User: How does this nanobody sit on its target, a Chitinophagaceae plasmid stabilization system protein?

Target: MPYKLVYFDEVKQDIKEAKEWYRLQLKGLEKRFAQDIKTTILRLKERPTVHAIRYKNVRIAHPDIFPYAIHFYIDESSQTIVITAITHNSRNPIFSQKRT

Starting binder: QVQLQESGGGLVQAGGSLRLSCTVSGRINSYSILGWFRQAAGKGREFVAAMMSADGGTYHTDSVKGRFTISKDSAKNTMYLQMNSLKPEDTAVYYCAHIDLLGPPGPRIDLTNWGQGTQVTVSS

Predicted complex (target, then binder):
């Protein structure tokens, strides 16, 4: 049974900001970033529980290429994976933790 | 921070070939992008080719696709740009670049570190 995917509204802004930043560094890099995130979300959706809980009920998956963390929790009652944050690994984790 | 030294530039006839080298001093992490940019006289610096350290993926600007190949020799800590079928329009100073994706995002942060450049001149 595949999980449904839901995103916090803040995640749309997380992605937008990261893409704008990487495009300024090198045009086209934002497309590589978006693909890396997409691939990682598809993988975590297949096997979400292989990712250990890190704080509260939130798990973290890491993309292969970009130093980011995809924060998510599993709502088993609705079989839904909820993406709560997509953050650069250098960020203070308190900012993403406050979302939950 | 890495240090970059280009070599291999010179004068070549149109249709000829050159191989540029970029020797890297310092540690390259898996979040690095190594690449080549060029600047023709009176123009801005433009992207040529890059390689992602994480998966070895490469990409090239359209005008050099099929003619230029980026590669590396990890044992020598050296990146290469093989330039074939050279045209007078390829005349420029070529720069090796390192983009460190581990660098934190920020409005005044520039993730790119540059070499000194090497001149490539293609005569008609």
């Amino acid at each position: 049974m595949p999980y449904k995917l839901v995103y916090f509204d803040e995640v749309k802004q997380d992605i937008k900001e990261a893409k704008e930043w990487y495009r300024l560094q090198l045009k086209g890099l934002e497309k590589r970033f978006a693909q890396d995130i997409k691939t990682t979300i598809l993988r975590l959706k297949e096997r979400p529980t292989v990712h250990a809980i890190r704080y509260k009920n939130v798990r973290i998956a890491h993309p292969d290429i970009f130093p980011y963390a995809i924060h998510f929790y599993i709502d088993e009652s609705s079989q839904t994976i909820v993406i709560t944050a997509i953050t650069h690994n250098s960020r203070n984790p308190i900012f993403s933790q406050k979302r939950t | 921070q890495v240090q970059l030294q280009e070599s291999g530039g010179g004068l070549v006839q149109a249709g000829g070939s050159l191989r540029l080298s970029c020797t890297v001093s310092g540690r390259i992490n898996s979040y690095s992008i190594l690449g080549w940019f060029r600047q023709a006289a009176g123009k801005g610096r433009e992207f040529v080719a890059a390689m992602m350290s994480a998966d070895g993926g490469t990409y090239h600007t359209d005008s050099v696709k099929g003619r230029f190949t980026i590669s590396k020799d990890s044992a020598k800590n050296t990146m290469y740009l093989q330039m074939n079928s050279l045209k007078p329009e390829d005349t420029a100073v070529y720069y090796c670049a390192h983009i460190d994706l581990l660098g934190p995002p920020g409005p005044r942060i520039d993730l790119t570190n540059w070499g000194q450049g090497t001149q490539v001149t293609v005569s008609s």

Expert: Its CDR3 lies against target W21, Y22, Q25, F66, P67 and H88. CDR1 and CDR2 cover the target's I65–P67 loop and helical L29 and R32, while framework F37 and F47 meet target L26. Numbering is sequential along each chain. All structures and outcomes here are computed predictions, not measurements. Each mutant is compared with the baseline, the best design so far.

User: What happens to affinity with I33A+I109E?

Expert: Predicted affinity falls sharply. In the baseline, CDR1's I33 rests on target L29 and CDR3's I109 on target W21. The mutant cannot be placed reliably. Shrinking one hydrophobic side chain or charging the other could each be responsible.

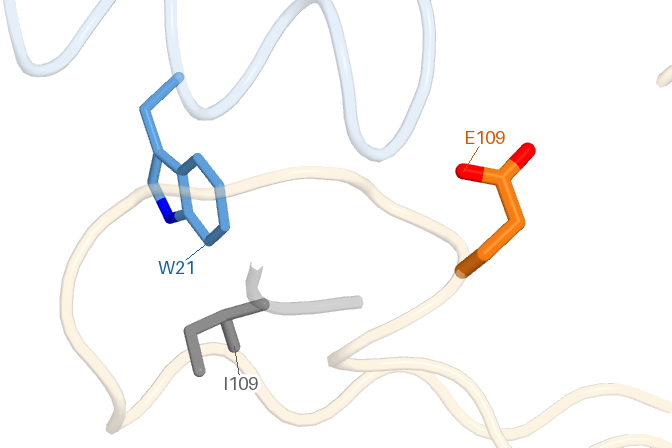
I109E is overlaid on the earlier pose beside target W21, with the old side chain gray, the new one orange and target residues blue. Here and below, any dashes link polar atoms that lie close in one sampled model; the text counts only contacts that most of the models share.

User: Is Y59M a favourable change?

Expert: Yes, it is predicted to be favourable, and it joins the baseline. In CDR2, Y59 contacts target L26 and R32, whereas methionine contacts L26 and G28. Binder M52 also moves from target L29 to R32. A nonaromatic side chain may fit more easily here.

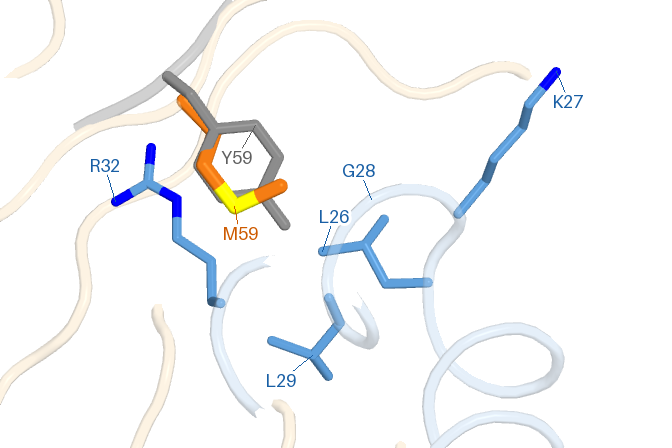
Y59M is shown with target L26, G28 and R32.

User: Summarise the binding consequence of M59Y+L102H.

Expert: Greatly reduced binding is predicted. The restored tyrosine meets target R32 instead of L26 and G28. In CDR3, L102 lies against target P67, while histidine only grazes P67 and H88. Undoing Y59M probably contributes, but histidine's share is unknown.

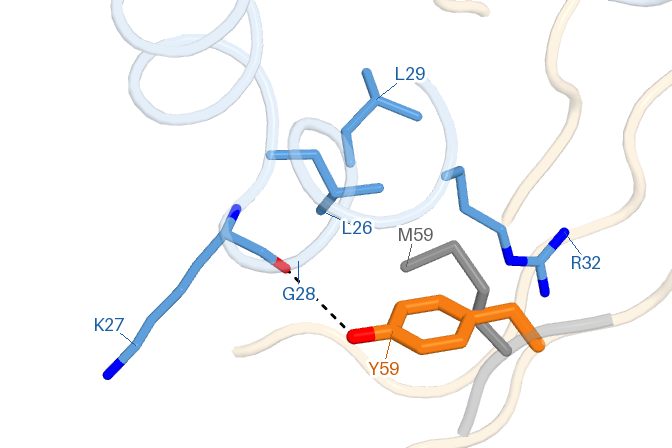
M59Y is shown with target L26, G28 and R32.

User: How does L111I affect the bound state?

Expert: The modelled bound state is destabilised. CDR3's L111 touches target W21 and Q25, with a backbone hydrogen bond to Q25. Isoleucine keeps only W21, which binder I109 now loses. Branching nearer the backbone may fit less well in this baseline.

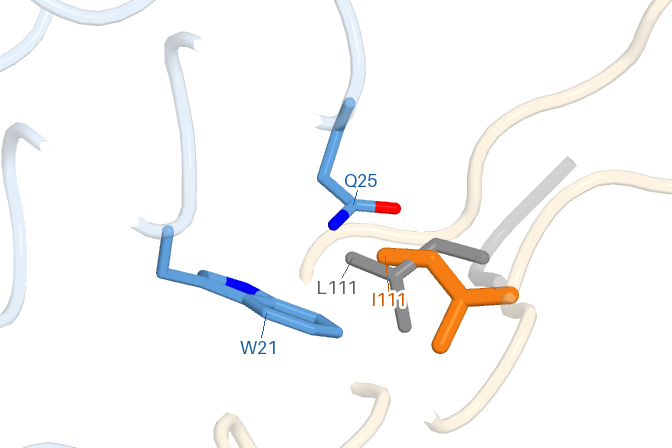
L111I is shown with target W21 and Q25.

User: Is L102S better, worse or a tie?

Expert: A predicted tie, so L102 stays. Serine only brushes target P67 and H88, suggesting that leucine's packing against P67 contributes little.

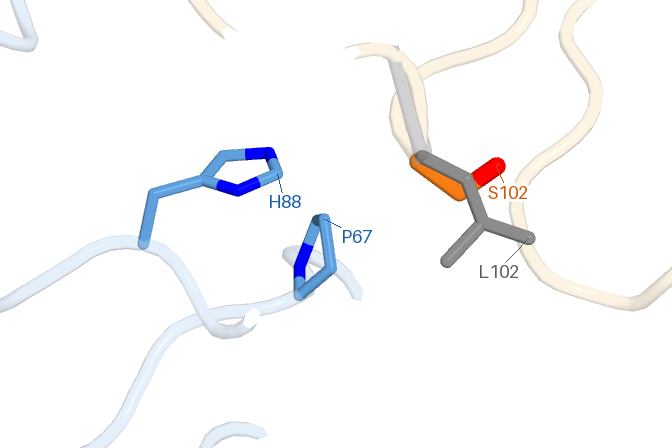
L102S is shown with target P67 and H88.

User: What does M59L do to affinity?

Expert: Predicted affinity holds about steady, and M59 stays. Leucine trades target L26 and G28 for R32, and binder L111 loses its hydrogen bond to target Q25. Methionine's particular contacts therefore do not fully explain its advantage over tyrosine.

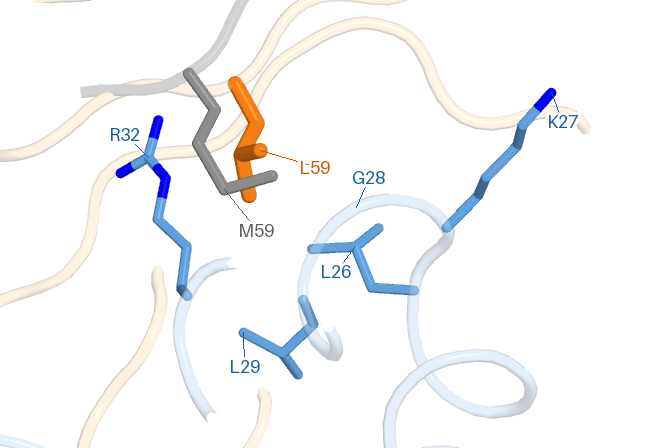
M59L is shown with target L26, G28 and R32.

User: Is G57Y+L111I favourable for binding?

Expert: Yes, the prediction is favourable, and both changes enter the baseline. CDR2's G57 hardly reaches target R32, but tyrosine packs against it, a pairing suited to arginine's flat, charged end. Binder D55 gains a salt bridge to that arginine, while binder T58 loses its backbone hydrogen bond to it. I111 touches target W21 and Q25 without leucine's hydrogen bond. Since L111I alone does worse, G57Y probably supplies the gain.

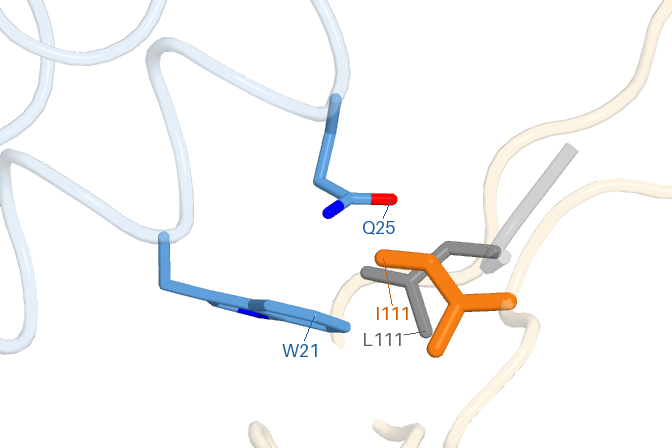
L111I is shown with target W21 and Q25.

User: Sum up the effect of L101F+G106A.

Expert: Much weaker binding is expected. CDR3's L101 nestles against target Y22, F66 and P67 and makes a backbone hydrogen bond to H88. Phenylalanine keeps the packing but loses that bond, though binder L102 gains one. Binder position 106 skims target W21 either way. The larger ring, or the loss of glycine's flexibility, may distort the loop.

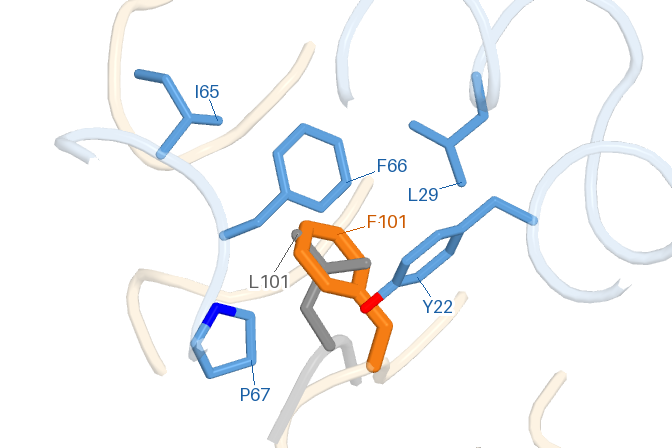
L101F is shown with target Y22, F66 and P67.

User: How would you characterise the bound state with L101V?

Expert: It is strongly destabilised in the prediction. No dependable pose emerges, so the new contacts are unknown. Valine may be too short to span target Y22, F66 and P67 as leucine does.

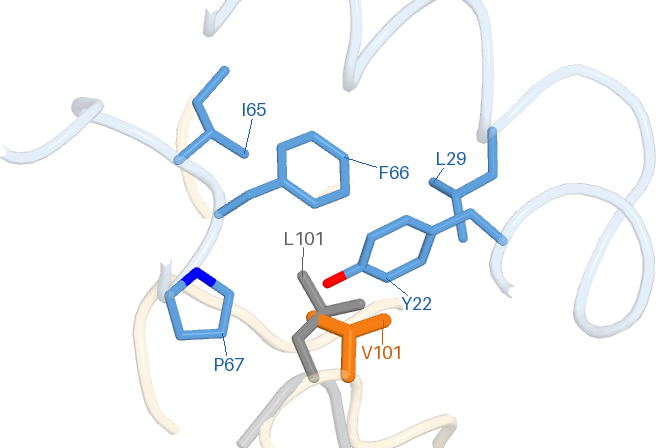
L101V is shown with target Y22, F66 and P67.

User: Tag I33H as better, worse or tie.

Expert: Worse, by a large predicted margin. Isoleucine contacts target L29, while the histidine mutant has no trustworthy placement. A polar ring plausibly suits this hydrophobic spot poorly.

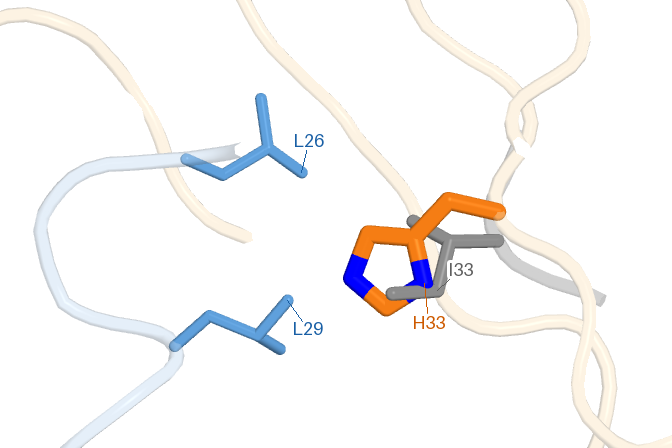
I33H is shown with target L26 and L29.

User: Where does affinity go with Y31L+Y57H?

Expert: Computed affinity falls steeply. CDR1's Y31 spans target I65, F66 and P67, but leucine misses I65. Binder M52, A54 and D55 also lose their hold on that loop. Histidine still lies against target R32, as tyrosine does, and this pair alone cannot separate the two effects.

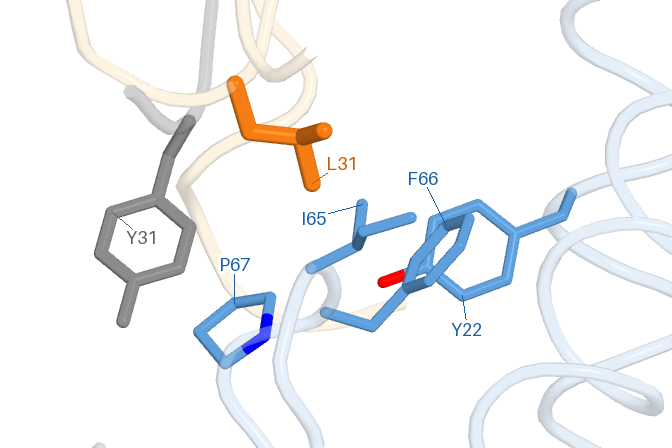
Y31L is shown with target Y22, I65, F66 and P67.

User: Is Y31L favourable by itself?

Expert: No, it is predicted to be highly unfavourable even with Y57 retained. Leucine again misses target I65, as do binder A54 and D55, and binder M52 loses target F66. Y31 seems both to cover this loop and to help seat CDR2 against it.

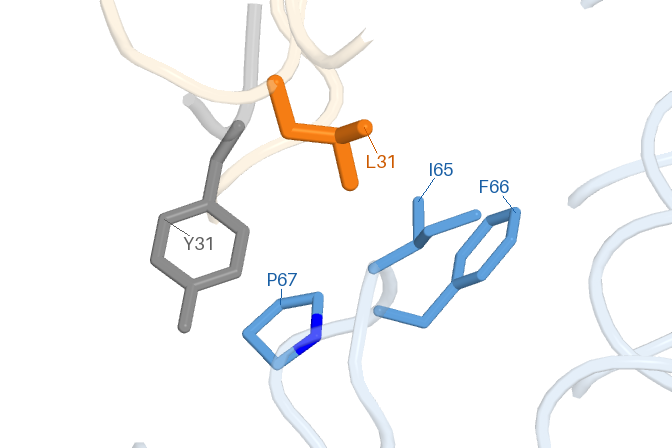
Y31L is shown with target I65, F66 and P67.

User: What is the binding consequence of L101R?

Expert: Modelled binding is greatly reduced. Arginine gives up leucine's contacts with target Y22, F66, P67 and H88 and finds no stable partner. The binder shifts, gaining a salt bridge from its D62 to target K27. A long, charged side chain probably cannot settle into this largely nonpolar patch.

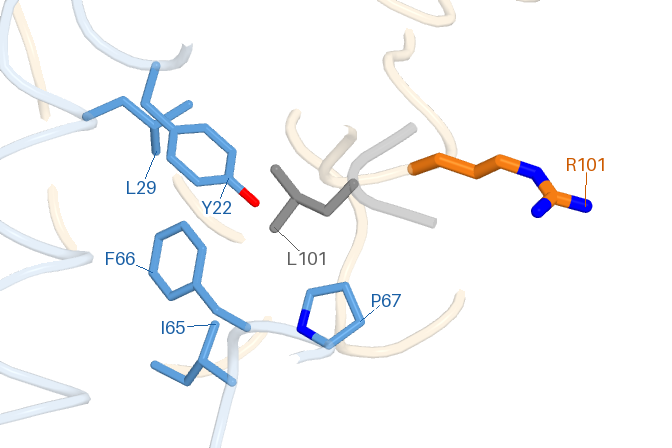
L101R is shown with target Y22, F66 and P67.

User: What is the impact of L102Y+I109L on the bound state?

Expert: It is predicted to be destabilised. Tyrosine preserves the contact with target P67, but L109 scarcely reaches target W21, and binder D55 loses target I65. Looser packing on the tryptophan is a plausible cause, though neither change is isolated.

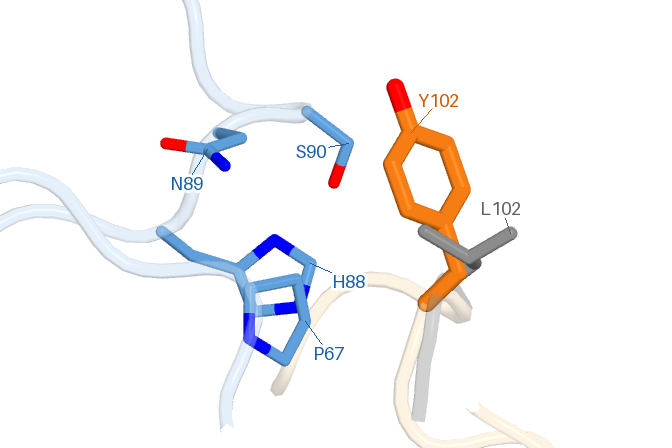
L102Y is shown with target P67 and H88.

User: Better, worse or tie for Y31H+L101V?

Expert: Far worse, as computed. Histidine replaces tyrosine's broad packing with a hydrogen bond to the backbone of target I65. Valine retains only target Y22 among leucine's partners. L101V is already damaging alone, so histidine's effect is unclear.

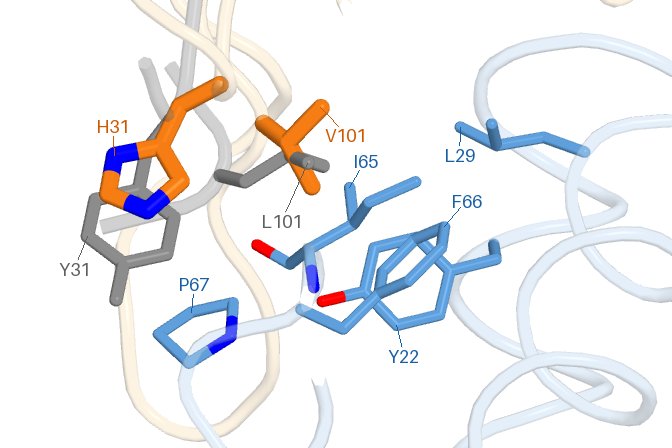
Y31H+L101V is shown with target Y22, I65, F66 and P67.

User: How does affinity respond to Y31F+Y57G?

Expert: Expected affinity drops a long way. Phenylalanine still covers target I65, F66 and P67, but glycine surrenders the packing on target R32. Binder M59 also loses target L26, and binder I111 loses target Q25. Removing Y57 probably matters, although Y31's hydroxyl may too.

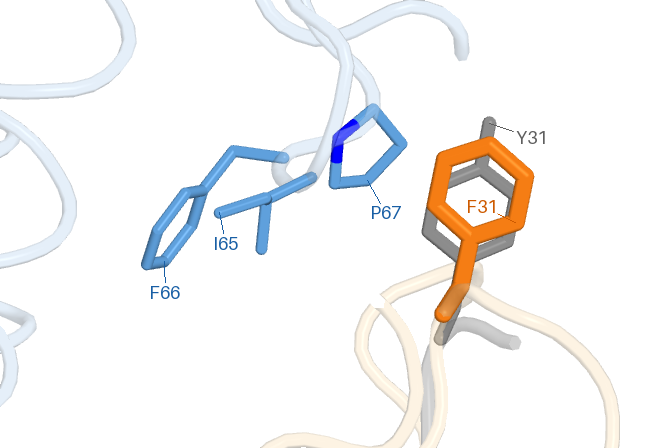
Y31F is shown with target I65, F66 and P67.

User: Would P104I+P105A favour binding?

Expert: No, the prediction is strongly unfavourable. CDR3 position 104 remains at the fringe of target W21, H88 and S90. P105 contacts target W21 and H88, while alanine keeps only W21. Replacing both prolines may also loosen the loop.

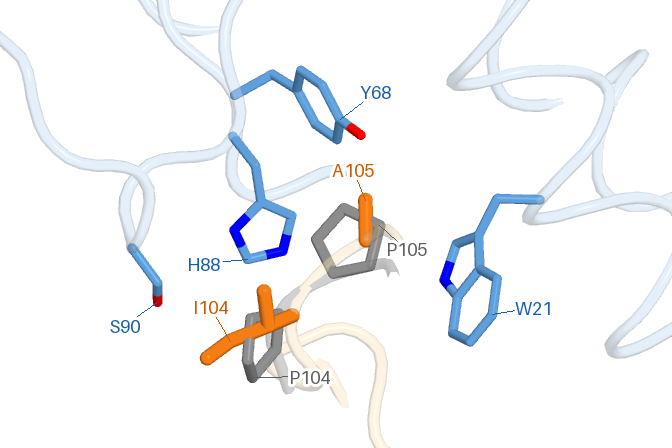
P104I+P105A is shown with target W21, Y68, H88 and S90.

User: Which design comes out best overall?

Expert: The one carrying G57Y+Y59M+L111I. It is predicted to bind far better than the start, with a confidently modelled interface.

Final binder: QVQLQESGGGLVQAGGSLRLSCTVSGRINSYSILGWFRQAAGKGREFVAAMMSADGYTMHTDSVKGRFTISKDSAKNTMYLQMNSLKPEDTAVYYCAHIDLLGPPGPRIDITNWGQGTQVTVSS

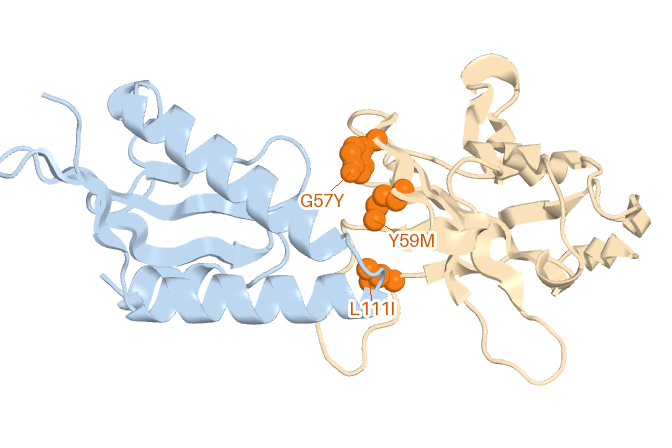
The final complex is shown with the target pale blue, the binder pale orange and the G57Y+Y59M+L111I side chains as orange spheres.

User: What does this target want from a binder?

Expert: The predictions favour well-fitted hydrophobic packing: binder L101 against target Y22, F66 and P67, binder Y31 across the target's I65–P67 loop, and binder I33 on target L29. In CDR2, they favour Y57 against target R32 with binder D55 supplying the opposite charge, and methionine or leucine at 59.

They also support keeping the CDR3 prolines and I109 near target W21, though that evidence comes from paired changes. Binder position 102 tolerates serine, and I111 is carried along without a demonstrated benefit of its own. The clearest things to avoid in the binder are a shorter or charged side chain at 101, histidine at 33 and leucine at 31.